# Redesigning a nanobody against a SET domain-containing protein, one mutant at a time

The target here is a SET domain-containing protein; many SET domains transfer methyl groups to lysine. The binder is a nanobody, a single antibody domain that usually grips its target with three loops, CDR1, CDR2 and CDR3. Everything below, structures and outcomes alike, was computed rather than measured, so whether any of these designs really binds is unknown.

Residues are numbered sequentially along each chain shown.

Target sequence: MMSLIEVKYISQKKGKGVFATRDIQKNALVDIAHVVPILNKEYKKIKRTVLYNYIYIWEDPKYFPEYKYAITLSISQFINHSYKPNIEYRNDYDNCVIKYHALHDIPKGEELTTNYNGVVLCKDSVWFKVE

Starting nanobody: QVQLQESGGGLVQPGGSLRLSCAASGSINDNSRMGWYRQTPGNQRELVATIVSDYNTIYADSLKGRFTISRENAENTVYLQMNSLKPEDTAIYYCKYLVIDDDDDLVTYWGQGTQVTVSS

Here is the predicted structure of the unmutated complex.
């Protein structure tokens, strides 16, 4: 068991979450999420689907303005929202990944959270239940 | 609907410093991303830096360490501290405000631009 994080099913109401499998030190890299950029015109086809709930803001300077949206292919996609997060993410456009780092020490078993504001598009009622 | 007011540009000698500011007003919200881009004649606008929070910033690789972007708490004002300026930094600097509208689309607002000139 070498991974720092794991997905757990919390409940039917809350869905899934991501949890620390051991103590994580401040600034540790906990995950690298591979990004699938989505053309602006293709976003119009998916924004009314379940995929909307997983859309990240992605503005790669090399391809501006044709790309504003992306999805990630990682368990970090299940990290839930908090206004007092313990995880930050950093876009790495050159490698087409998002890197997730601990904002402070995270004890084993604690849920990982990040602030969705300015990061993901979803604003629906599921959003309010997480607070 | 969103208006951006840039300030702080001007003429500076090589090695000098400038601090740019951009205040957003109008139909604004905290679920937004702000940033700075720059443009030289004959070239496309290029990223300088973007920010959501102190913990979510992105810089152009060539500018990292010399420029610092920041955003005031509960304010819709973004700053760019530019140190150790070089003639190559001469450009028009544009403020950018990116927000999600009521139709779930990303909308981009640009400022009018502020000139930065670095010359001996």
């Amino acid at each position: 068991m070498m991974s720092l994080i794991e997905v757990k099913y919390i409940s039917q109401k809350k869905g899934k979450g991501v949890f620390a499998t051991r103590d994580i030190q401040k600034n540790a890299l906990v995950d690298i999420a591979h990004v699938v950029p989505i053309l602006n015109k293709e976003y119009k086809k998916i924004k009314r689907t379940v995929l909307y709930n997983y859309i990240y803001i992605w503005e790669d300077p090399k391809y501006f303005p044709e790309y504003k949206y992306a999805i990630t292919l990682s368990i970090s996609q299940f990290i839930n929202h908090s206004y007092k997060p313990n995880i930050e993410y950093r876009n790495d456009y050159d490698n087409c990944v998002i890197k997730y780092h601990a904002l402070h020490d995270i004890p084993k078993g604690e849920e990982l959270t990040t602030n969705y504001n300015g990061v993901v598009l979803c604003k629906d009622s599921v959003w309010f239940k997480v607070e | 609907q969103v208006q951006l007011q840039e300030s702080g540009g001007g003429l500076v000698q090589p090695g000098g410093s400038l601090r740019l500011s951009c205040a957003a007003s109008g139909s604004i919200n905290d679920n937004s991303r702000m940033g700075w881009y720059r443009q030289t004649p004959g070239n496309q606008r290029e990223l300088v830096a973007t920010i959501v929070s102190d913990y979510n910033t992105i810089y152009a690789d060539s500018l990292k360490g010399r420029f610092t972007i920041s955003r005031e708490n509960a304010e819709n004002t973004v700053y760019l501290q530019m140190n150790s300026l070089k003639p190559e930094d001469t450009a028009i600097y544009y403020c950018k405000y990116l927000v999600i509208d009521d139709d779930d689309d990303l909308v981009t607002y640009w400022g009018q631009g502020t000139q930065v000139t670095v010359s001996s």

The nanobody sat on a mixed surface. One part of the target offered the basic residues Lys47 and Arg48 beside Tyr43 and Tyr52, and these faced an acidic stretch of the binder's CDR3, Asp103 to Asp105. Nearby, the binder's Leu106 lay against the target's Ile57, Lys68 and Tyr69, while its Lys96 paired with the target's Glu59. CDR2 covered a strand around the target's Glu88 and Asn91, and CDR1 met a loop at Asn117 and Gly118.

Each mutant was compared with the baseline, meaning the best design so far.

1. The first change was Asp104Ser, in CDR3. Asp104 hydrogen-bonded to the target's Tyr52 and lay against its ring, while its backbone bonded to the target's Tyr43. Given Asp104Ser, predicted binding of this binder to the target dropped, and the baseline stayed as it was. The model did not settle on a reliable placement for Ser104. Serine is smaller and carries no charge, so it was probably a poorer partner for this tyrosine-rich, basic patch.

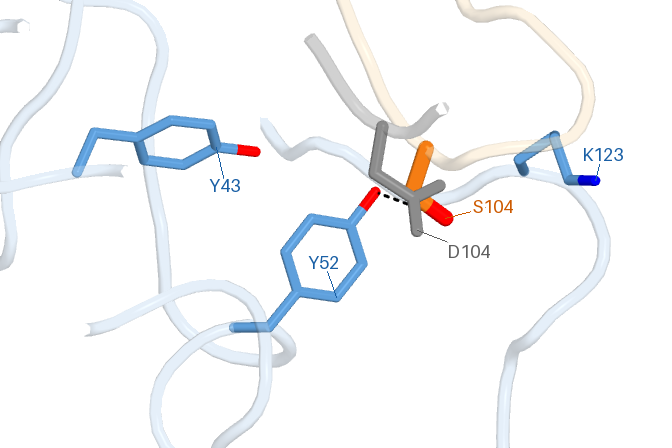
Close-up of Asp104Ser, with the old side chain in gray, the new one in orange and the target's Tyr43, Tyr52 and Lys123 in blue. Throughout, dashed lines are the polar contacts of just the one model drawn; the text follows the consensus of the predictions, so the two can differ.

2. Next came Ser32Glu, in CDR1. Ser32 only grazed the target's Gly118. Honestly, the Ser32Glu mutant looked like a step backward in the predictions, and it was dropped. Glu32 had no dependable modelled position, and with so little contact there beforehand, the structures don't explain the loss.

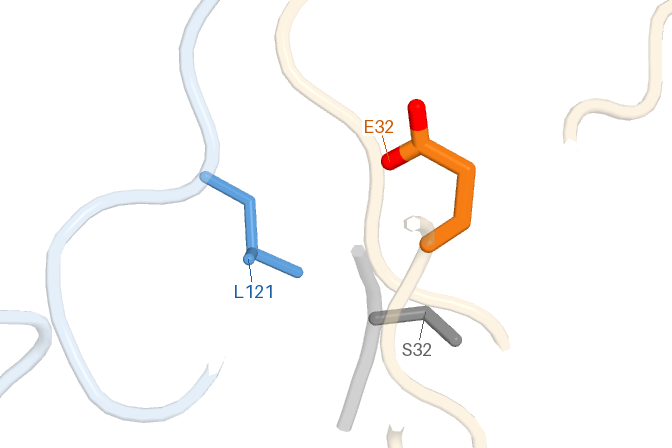
Close-up of Ser32Glu, with the target's Leu121 drawn.

3. Tyr55Ile changed the middle of CDR2, where Tyr55 rested on the target's Glu88 and Leu103. Carrying Tyr55Ile, the binder was predicted to be probably no different from the baseline, which was kept. Ile55 still covered Leu103 but let go of Glu88. Elsewhere, the binder's Arg33 gained a salt bridge with the target's Glu59, while Asn31, Leu47 and Ile58 each lost a contact. Keeping a greasy side chain against Leu103 may have helped hold the result level.

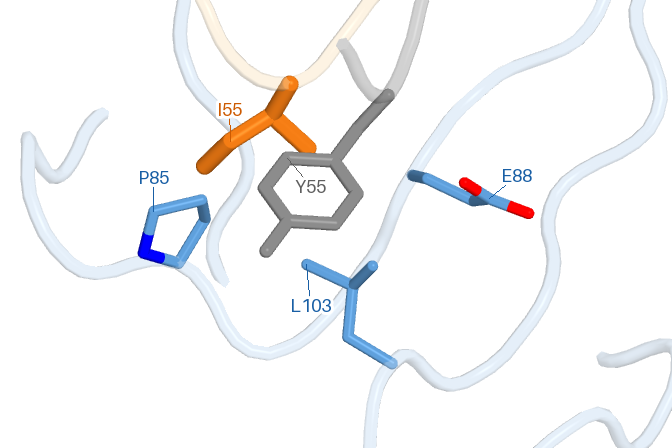
Close-up of Tyr55Ile beside the target's Pro85, Glu88 and Leu103.

4. Arg33Thr altered CDR1, where the Arg33 side chain hydrogen-bonded to the backbone of the target's Gly118. With Arg33Thr in place, predicted binding dropped, and arginine stayed in the baseline. No trustworthy contacts could be read for Thr33. Threonine is much shorter and uncharged, so it probably could not replace arginine's reach.

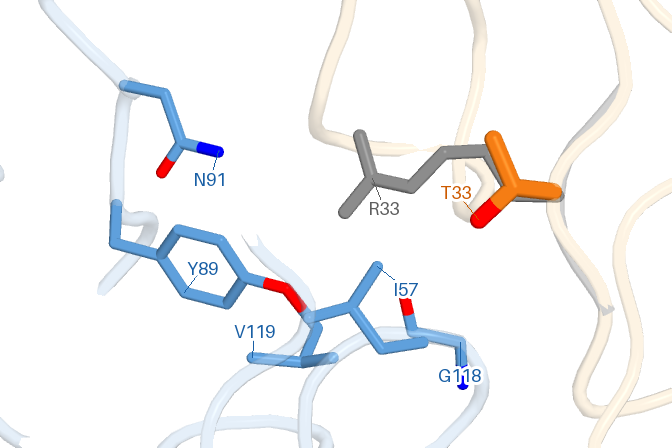
Arg33Thr laid onto the earlier design's pose, near the target's Ile57, Tyr89, Asn91, Gly118 and Val119.

5. Tyr55Arg+Leu106Lys changed CDR2 and CDR3 together. Tyr55 covered the target's Glu88 and Leu103; Leu106 lay against Ile57, Lys68 and Tyr69, with a backbone hydrogen bond to Tyr69. Honestly, the double mutant looked like a step backward by prediction, and neither change was kept. Both new side chains were placed too uncertainly to interpret. Lysine at 106 would put a positive charge near the target's Lys68, a plausible problem, but the pair cannot be separated.

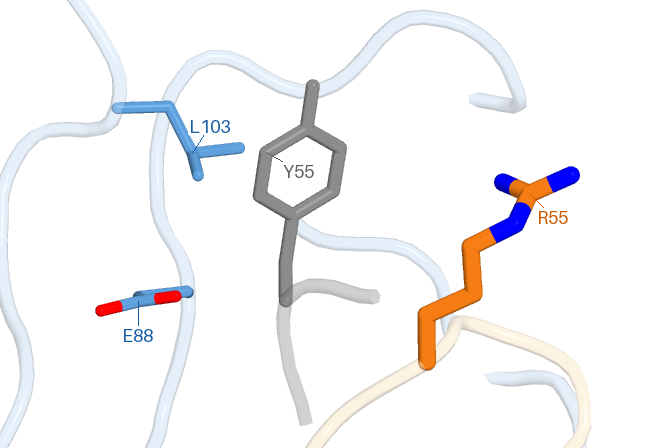
Tyr55Arg laid onto the earlier design's pose, near the target's Glu88 and Leu103.

6. Tyr55Asp put an acid where Tyr55 had covered the target's Glu88 and Leu103. Carrying Tyr55Asp, the binder was again predicted to be probably no different from the baseline, which kept its tyrosine. Asp55 made only slight contact with the target's Pro85, Glu88 and Leu103. The binder's Leu47 and Ile58 also lost contacts with Pro61 and Tyr93, and its Lys64 came near the like-charged Arg90. The contacts don't explain why these losses cost nothing.

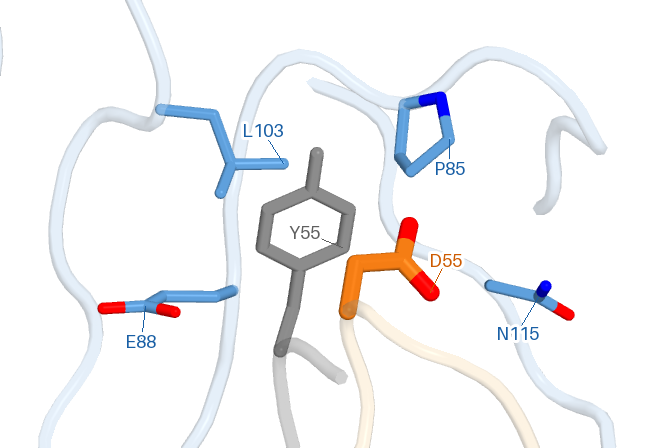
Close-up of Tyr55Asp with the target's Pro85, Glu88, Leu103 and Asn115.

7. Asp105Lys reversed a charge in CDR3, where Asp105 formed a salt bridge with the target's Lys47. Given Asp105Lys, predicted binding dropped, and the aspartate was retained. Lys105 had no dependable modelled position. The likely reason is simple: a lysine facing a lysine swaps attraction for repulsion.

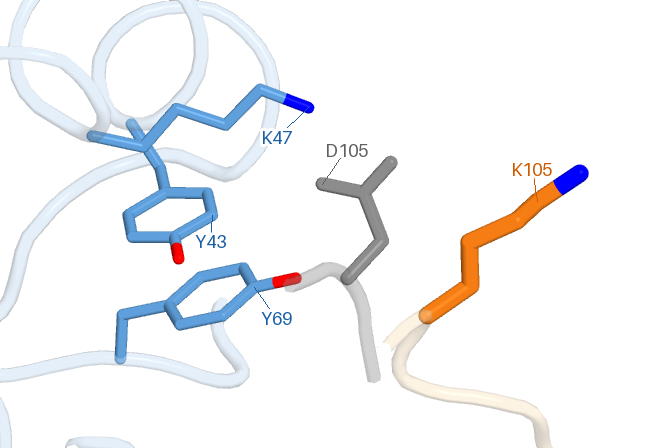
Asp105Lys laid onto the earlier design's pose, with the target's Tyr43, Lys47 and Tyr69.

8. Ile58Lys+Leu106Arg placed basic residues at two greasy positions. Ile58, in CDR2, rested on the target's Asn91 and Tyr93; Leu106 covered Ile57, Lys68 and Tyr69. Honestly, this double mutant looked like a step backward in the predictions, so the baseline was unchanged. Neither new side chain was placed reliably. Giving up two hydrophobic side chains for charged ones probably hurt, though the mutant doesn't show which mattered more.

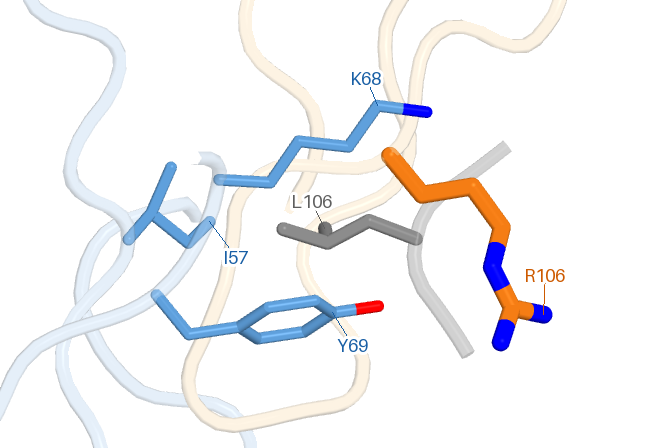
Leu106Arg laid onto the earlier design's pose, with the target's Ile57, Lys68 and Tyr69.

9. Ile58Asn tested position 58 alone, again replacing the isoleucine that rested on the target's Asn91 and Tyr93. Carrying Ile58Asn, the binder was predicted to be probably weaker than the baseline, and Ile58 stayed. The model gave no trustworthy contacts for Asn58. Asparagine is polar, so it was likely a poorer match for the face of Tyr93.

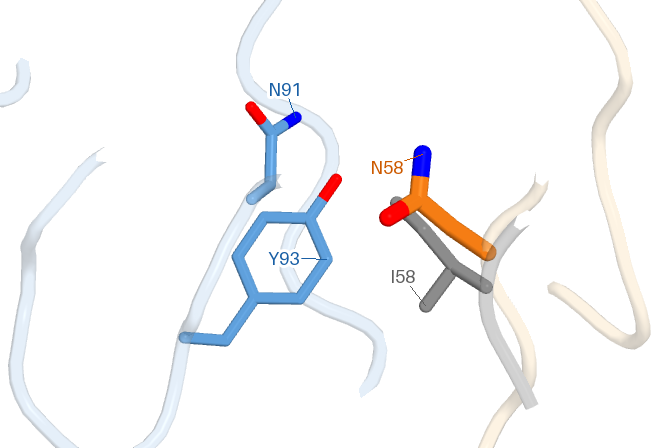
Close-up of Ile58Asn beside the target's Asn91 and Tyr93.

10. Ser32Arg returned to the CDR1 serine that only grazed the target's Gly118. Given Ser32Arg, predicted binding rose, and Arg32 joined the baseline. Arg32 itself still only grazed Gly118. Elsewhere, the binder's Arg33 gained a salt bridge with the target's Glu59, and Tyr55 now touched Pro85. These gains may have contributed, but Arg32's own contacts don't explain the improvement.

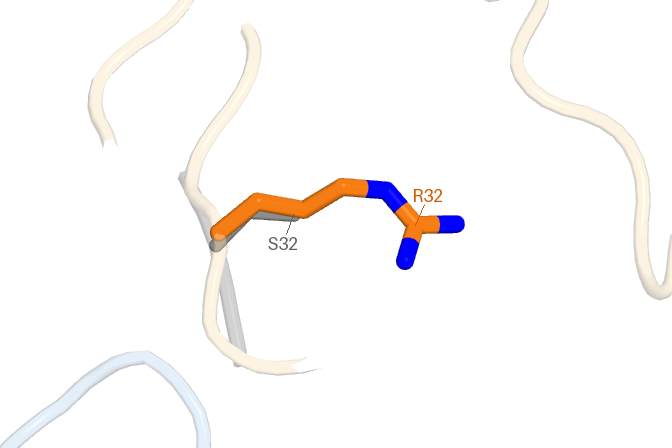
Close-up of Ser32Arg, where no target residue is close enough to be drawn.

11. Leu106Phe kept position 106 hydrophobic but made it larger and aromatic. Leu106 covered the target's Ile57, Lys68 and Tyr69, with backbone hydrogen bonds to Lys68 and Tyr69. Honestly, the Leu106Phe mutant looked like a large step backward by prediction, and leucine was kept. Phe106 could not be placed with confidence. Its extra bulk may not have suited a spot that leucine already filled.

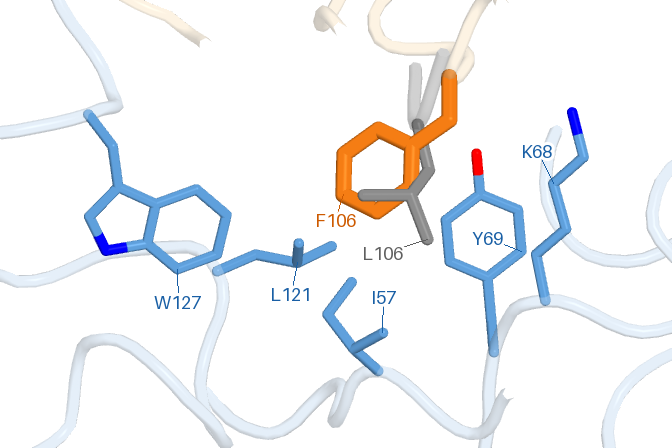
Close-up of Leu106Phe with the target's Ile57, Lys68, Tyr69, Leu121 and Trp127.

12. Asn56Gln+Ile100Val combined a longer amide in CDR2 with a slightly smaller hydrophobic residue in CDR3. The Asn56 side chain hydrogen-bonded to the backbone of the target's Tyr89, and Ile100 lay against Leu121. Carrying both changes, the binder was predicted to be probably stronger than the baseline, and both were carried forward. Gln56 now reached Arg90 and Asn91, bonding to the latter's backbone, while Val100 kept its hold on Leu121. Contacts by the binder's Asn31, Arg33 and Val52 were lost. Glutamine's extra length may have helped, but the two changes were never tested apart.

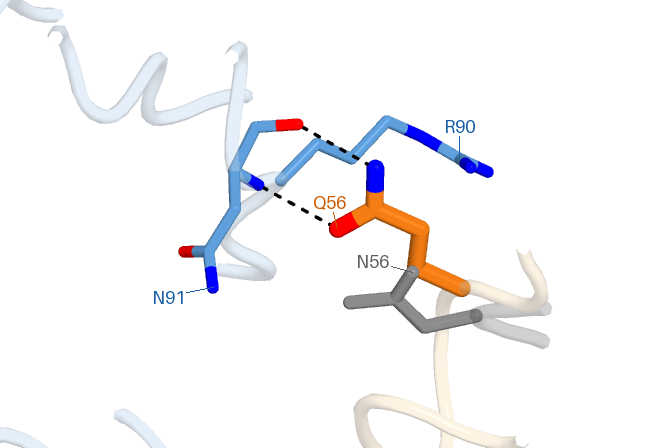
Asn56Gln with the old binder laid onto the new pose, beside the target's Arg90 and Asn91.

13. Lys96Thr shortened a CDR3 side chain that formed a salt bridge with the target's Glu59 and lay against Phe64. Given Lys96Thr, predicted binding dropped, and Lys96 remained. Thr96 made no lasting contact with the target. Without lysine's length and positive charge, the pairing with Glu59 was gone, which probably accounts for the loss.

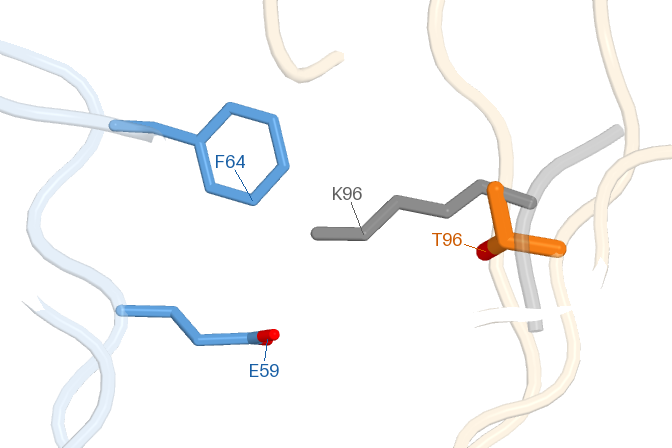
Close-up of Lys96Thr with the target's Glu59 and Phe64.

14. Asp30Leu+Leu98Arg changed CDR1 and CDR3. Asp30 hydrogen-bonded to the target's Asn117 and formed a salt bridge with Lys123; Leu98 rested on Glu59. Honestly, the double mutant looked like a large step backward in the predictions, and neither change was kept. Both new residues lacked a reliable placement. Leucine cannot form the salt bridge Asp30 made, a likely cost, but the share owed to Leu98Arg is unknown.

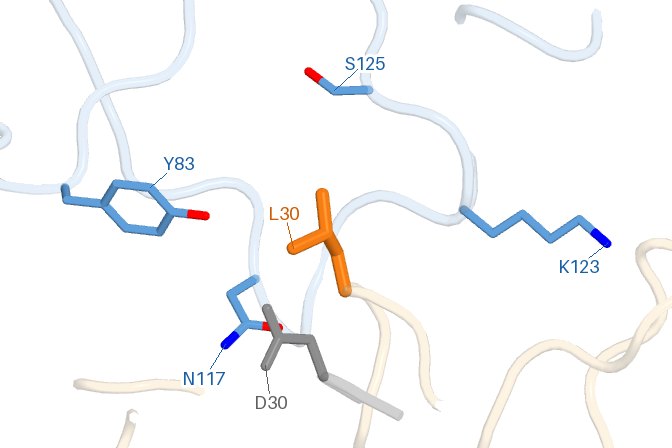
Close-up of Asp30Leu with the target's Tyr83, Asn117, Lys123 and Ser125.

15. Tyr55Val revisited CDR2. In this baseline, Tyr55 covered the target's Glu88, Tyr89 and Leu103, and its backbone bonded to Arg90. Carrying Tyr55Val, the binder was predicted to be probably far weaker than the baseline, so tyrosine stayed. No contacts could be read reliably for Val55. Valine is much smaller and would cover less surface, but that alone doesn't explain the size of the fall, since isoleucine and aspartate had held level in the starting design.

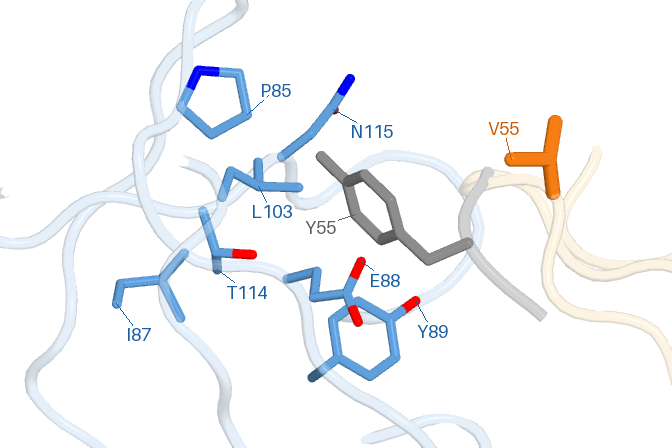
Tyr55Val laid onto the earlier design's pose, among target residues including Glu88, Tyr89 and Leu103.

16. Asp54His changed a CDR2 residue that only brushed the target's Asn115. Given Asp54His, predicted binding dropped a long way, and Asp54 was retained. His54 was not placed with confidence, and Asp54's faint contact doesn't explain so large a loss.

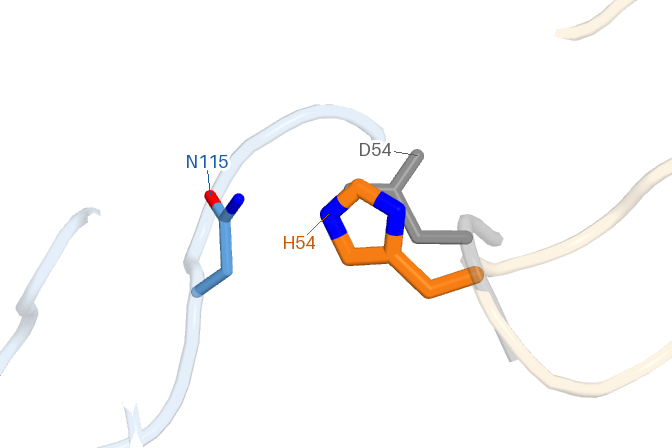
Asp54His laid onto the earlier design's pose, near the target's Asn115.

17. Thr108Asp introduced an acid late in CDR3, where Thr108 hydrogen-bonded to the target's Lys68. Honestly, the Thr108Asp mutant looked like an improvement by prediction, and Asp108 joined the baseline. It formed a salt bridge with Lys68, despite sitting near the like-charged Glu59, and the binder's Arg32 now touched Ile57. Attraction to Lys68 probably outweighed any repulsion from Glu59.

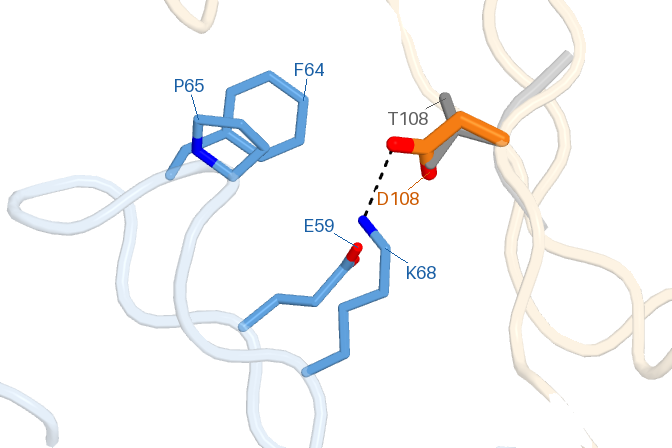
Close-up of Thr108Asp with the target's Glu59, Phe64, Pro65 and Lys68.

18. Lys96His replaced the lysine that paired with the target's Glu59 and lay against Phe64, close to the like-charged Lys68. Carrying Lys96His, the binder was predicted to be probably far weaker than the baseline, which was left unchanged. His96 only grazed Glu59, and the whole pose shifted, costing contacts by the binder's Leu47 and Tyr55. Histidine is shorter and often uncharged, so it was probably a weak substitute in the pairing with Glu59.

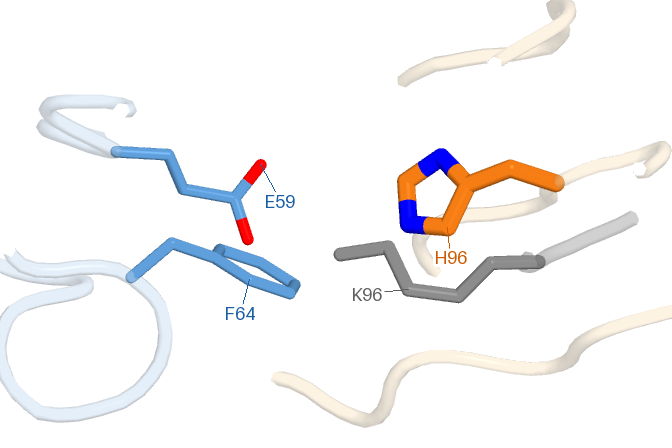
Close-up of Lys96His with the target's Glu59 and Phe64.

The best design overall was the Thr108Asp mutant, which also carried Ser32Arg, Asn56Gln and Ile100Val. It was predicted to be far better than the starting nanobody, with moderate confidence in its modelled interface.

Final nanobody: QVQLQESGGGLVQPGGSLRLSCAASGSINDNRRMGWYRQTPGNQRELVATIVSDYQTIYADSLKGRFTISRENAENTVYLQMNSLKPEDTAIYYCKYLVVDDDDDLVDYWGQGTQVTVSS

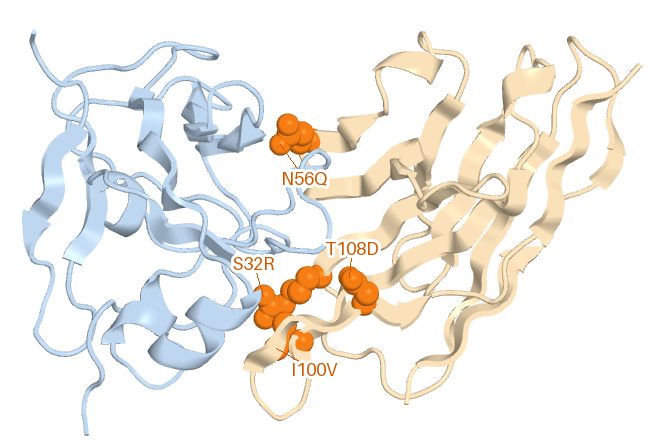
The whole final complex, with the target in pale blue, the binder in pale orange and the side chains that differ from the start as orange spheres.

## What this target wants from a binder

The predictions favor acids in CDR3 facing the target's basic patch. Asp103, Asp104 and Asp105 met Lys44, Lys47 and Arg48 in the final model; losing the acid at 104 or reversing it at 105 was unfavorable, while 103 was never tested. Asp108 extended the same idea to Lys68. Position 96 wants the opposite, a long, positively charged lysine for Glu59, since neither threonine nor histidine sufficed.

Between these charges, the predictions favor leucine at 106, against Ile57 and Tyr69. Phenylalanine failed there alone; lysine and arginine failed only alongside other changes. Isoleucine suits 58, near Tyr93, better than asparagine. Arginine is favored over threonine at 33.

Other lessons are less certain. Arginine beat serine at 32 and glutamate did not, without a clear contact to explain it. Asp54 is best left alone, for reasons the contacts don't show. Gln56 and Val100 are favored as a pair, and Asp30 and Leu98 are safest kept together. Tyrosine at 55 is the cautious choice: isoleucine and aspartate held level early on, but valine did badly in a later baseline.

What to avoid, then, is a positive charge facing Lys47, a short or weakly charged residue opposite Glu59, and extra bulk at 106.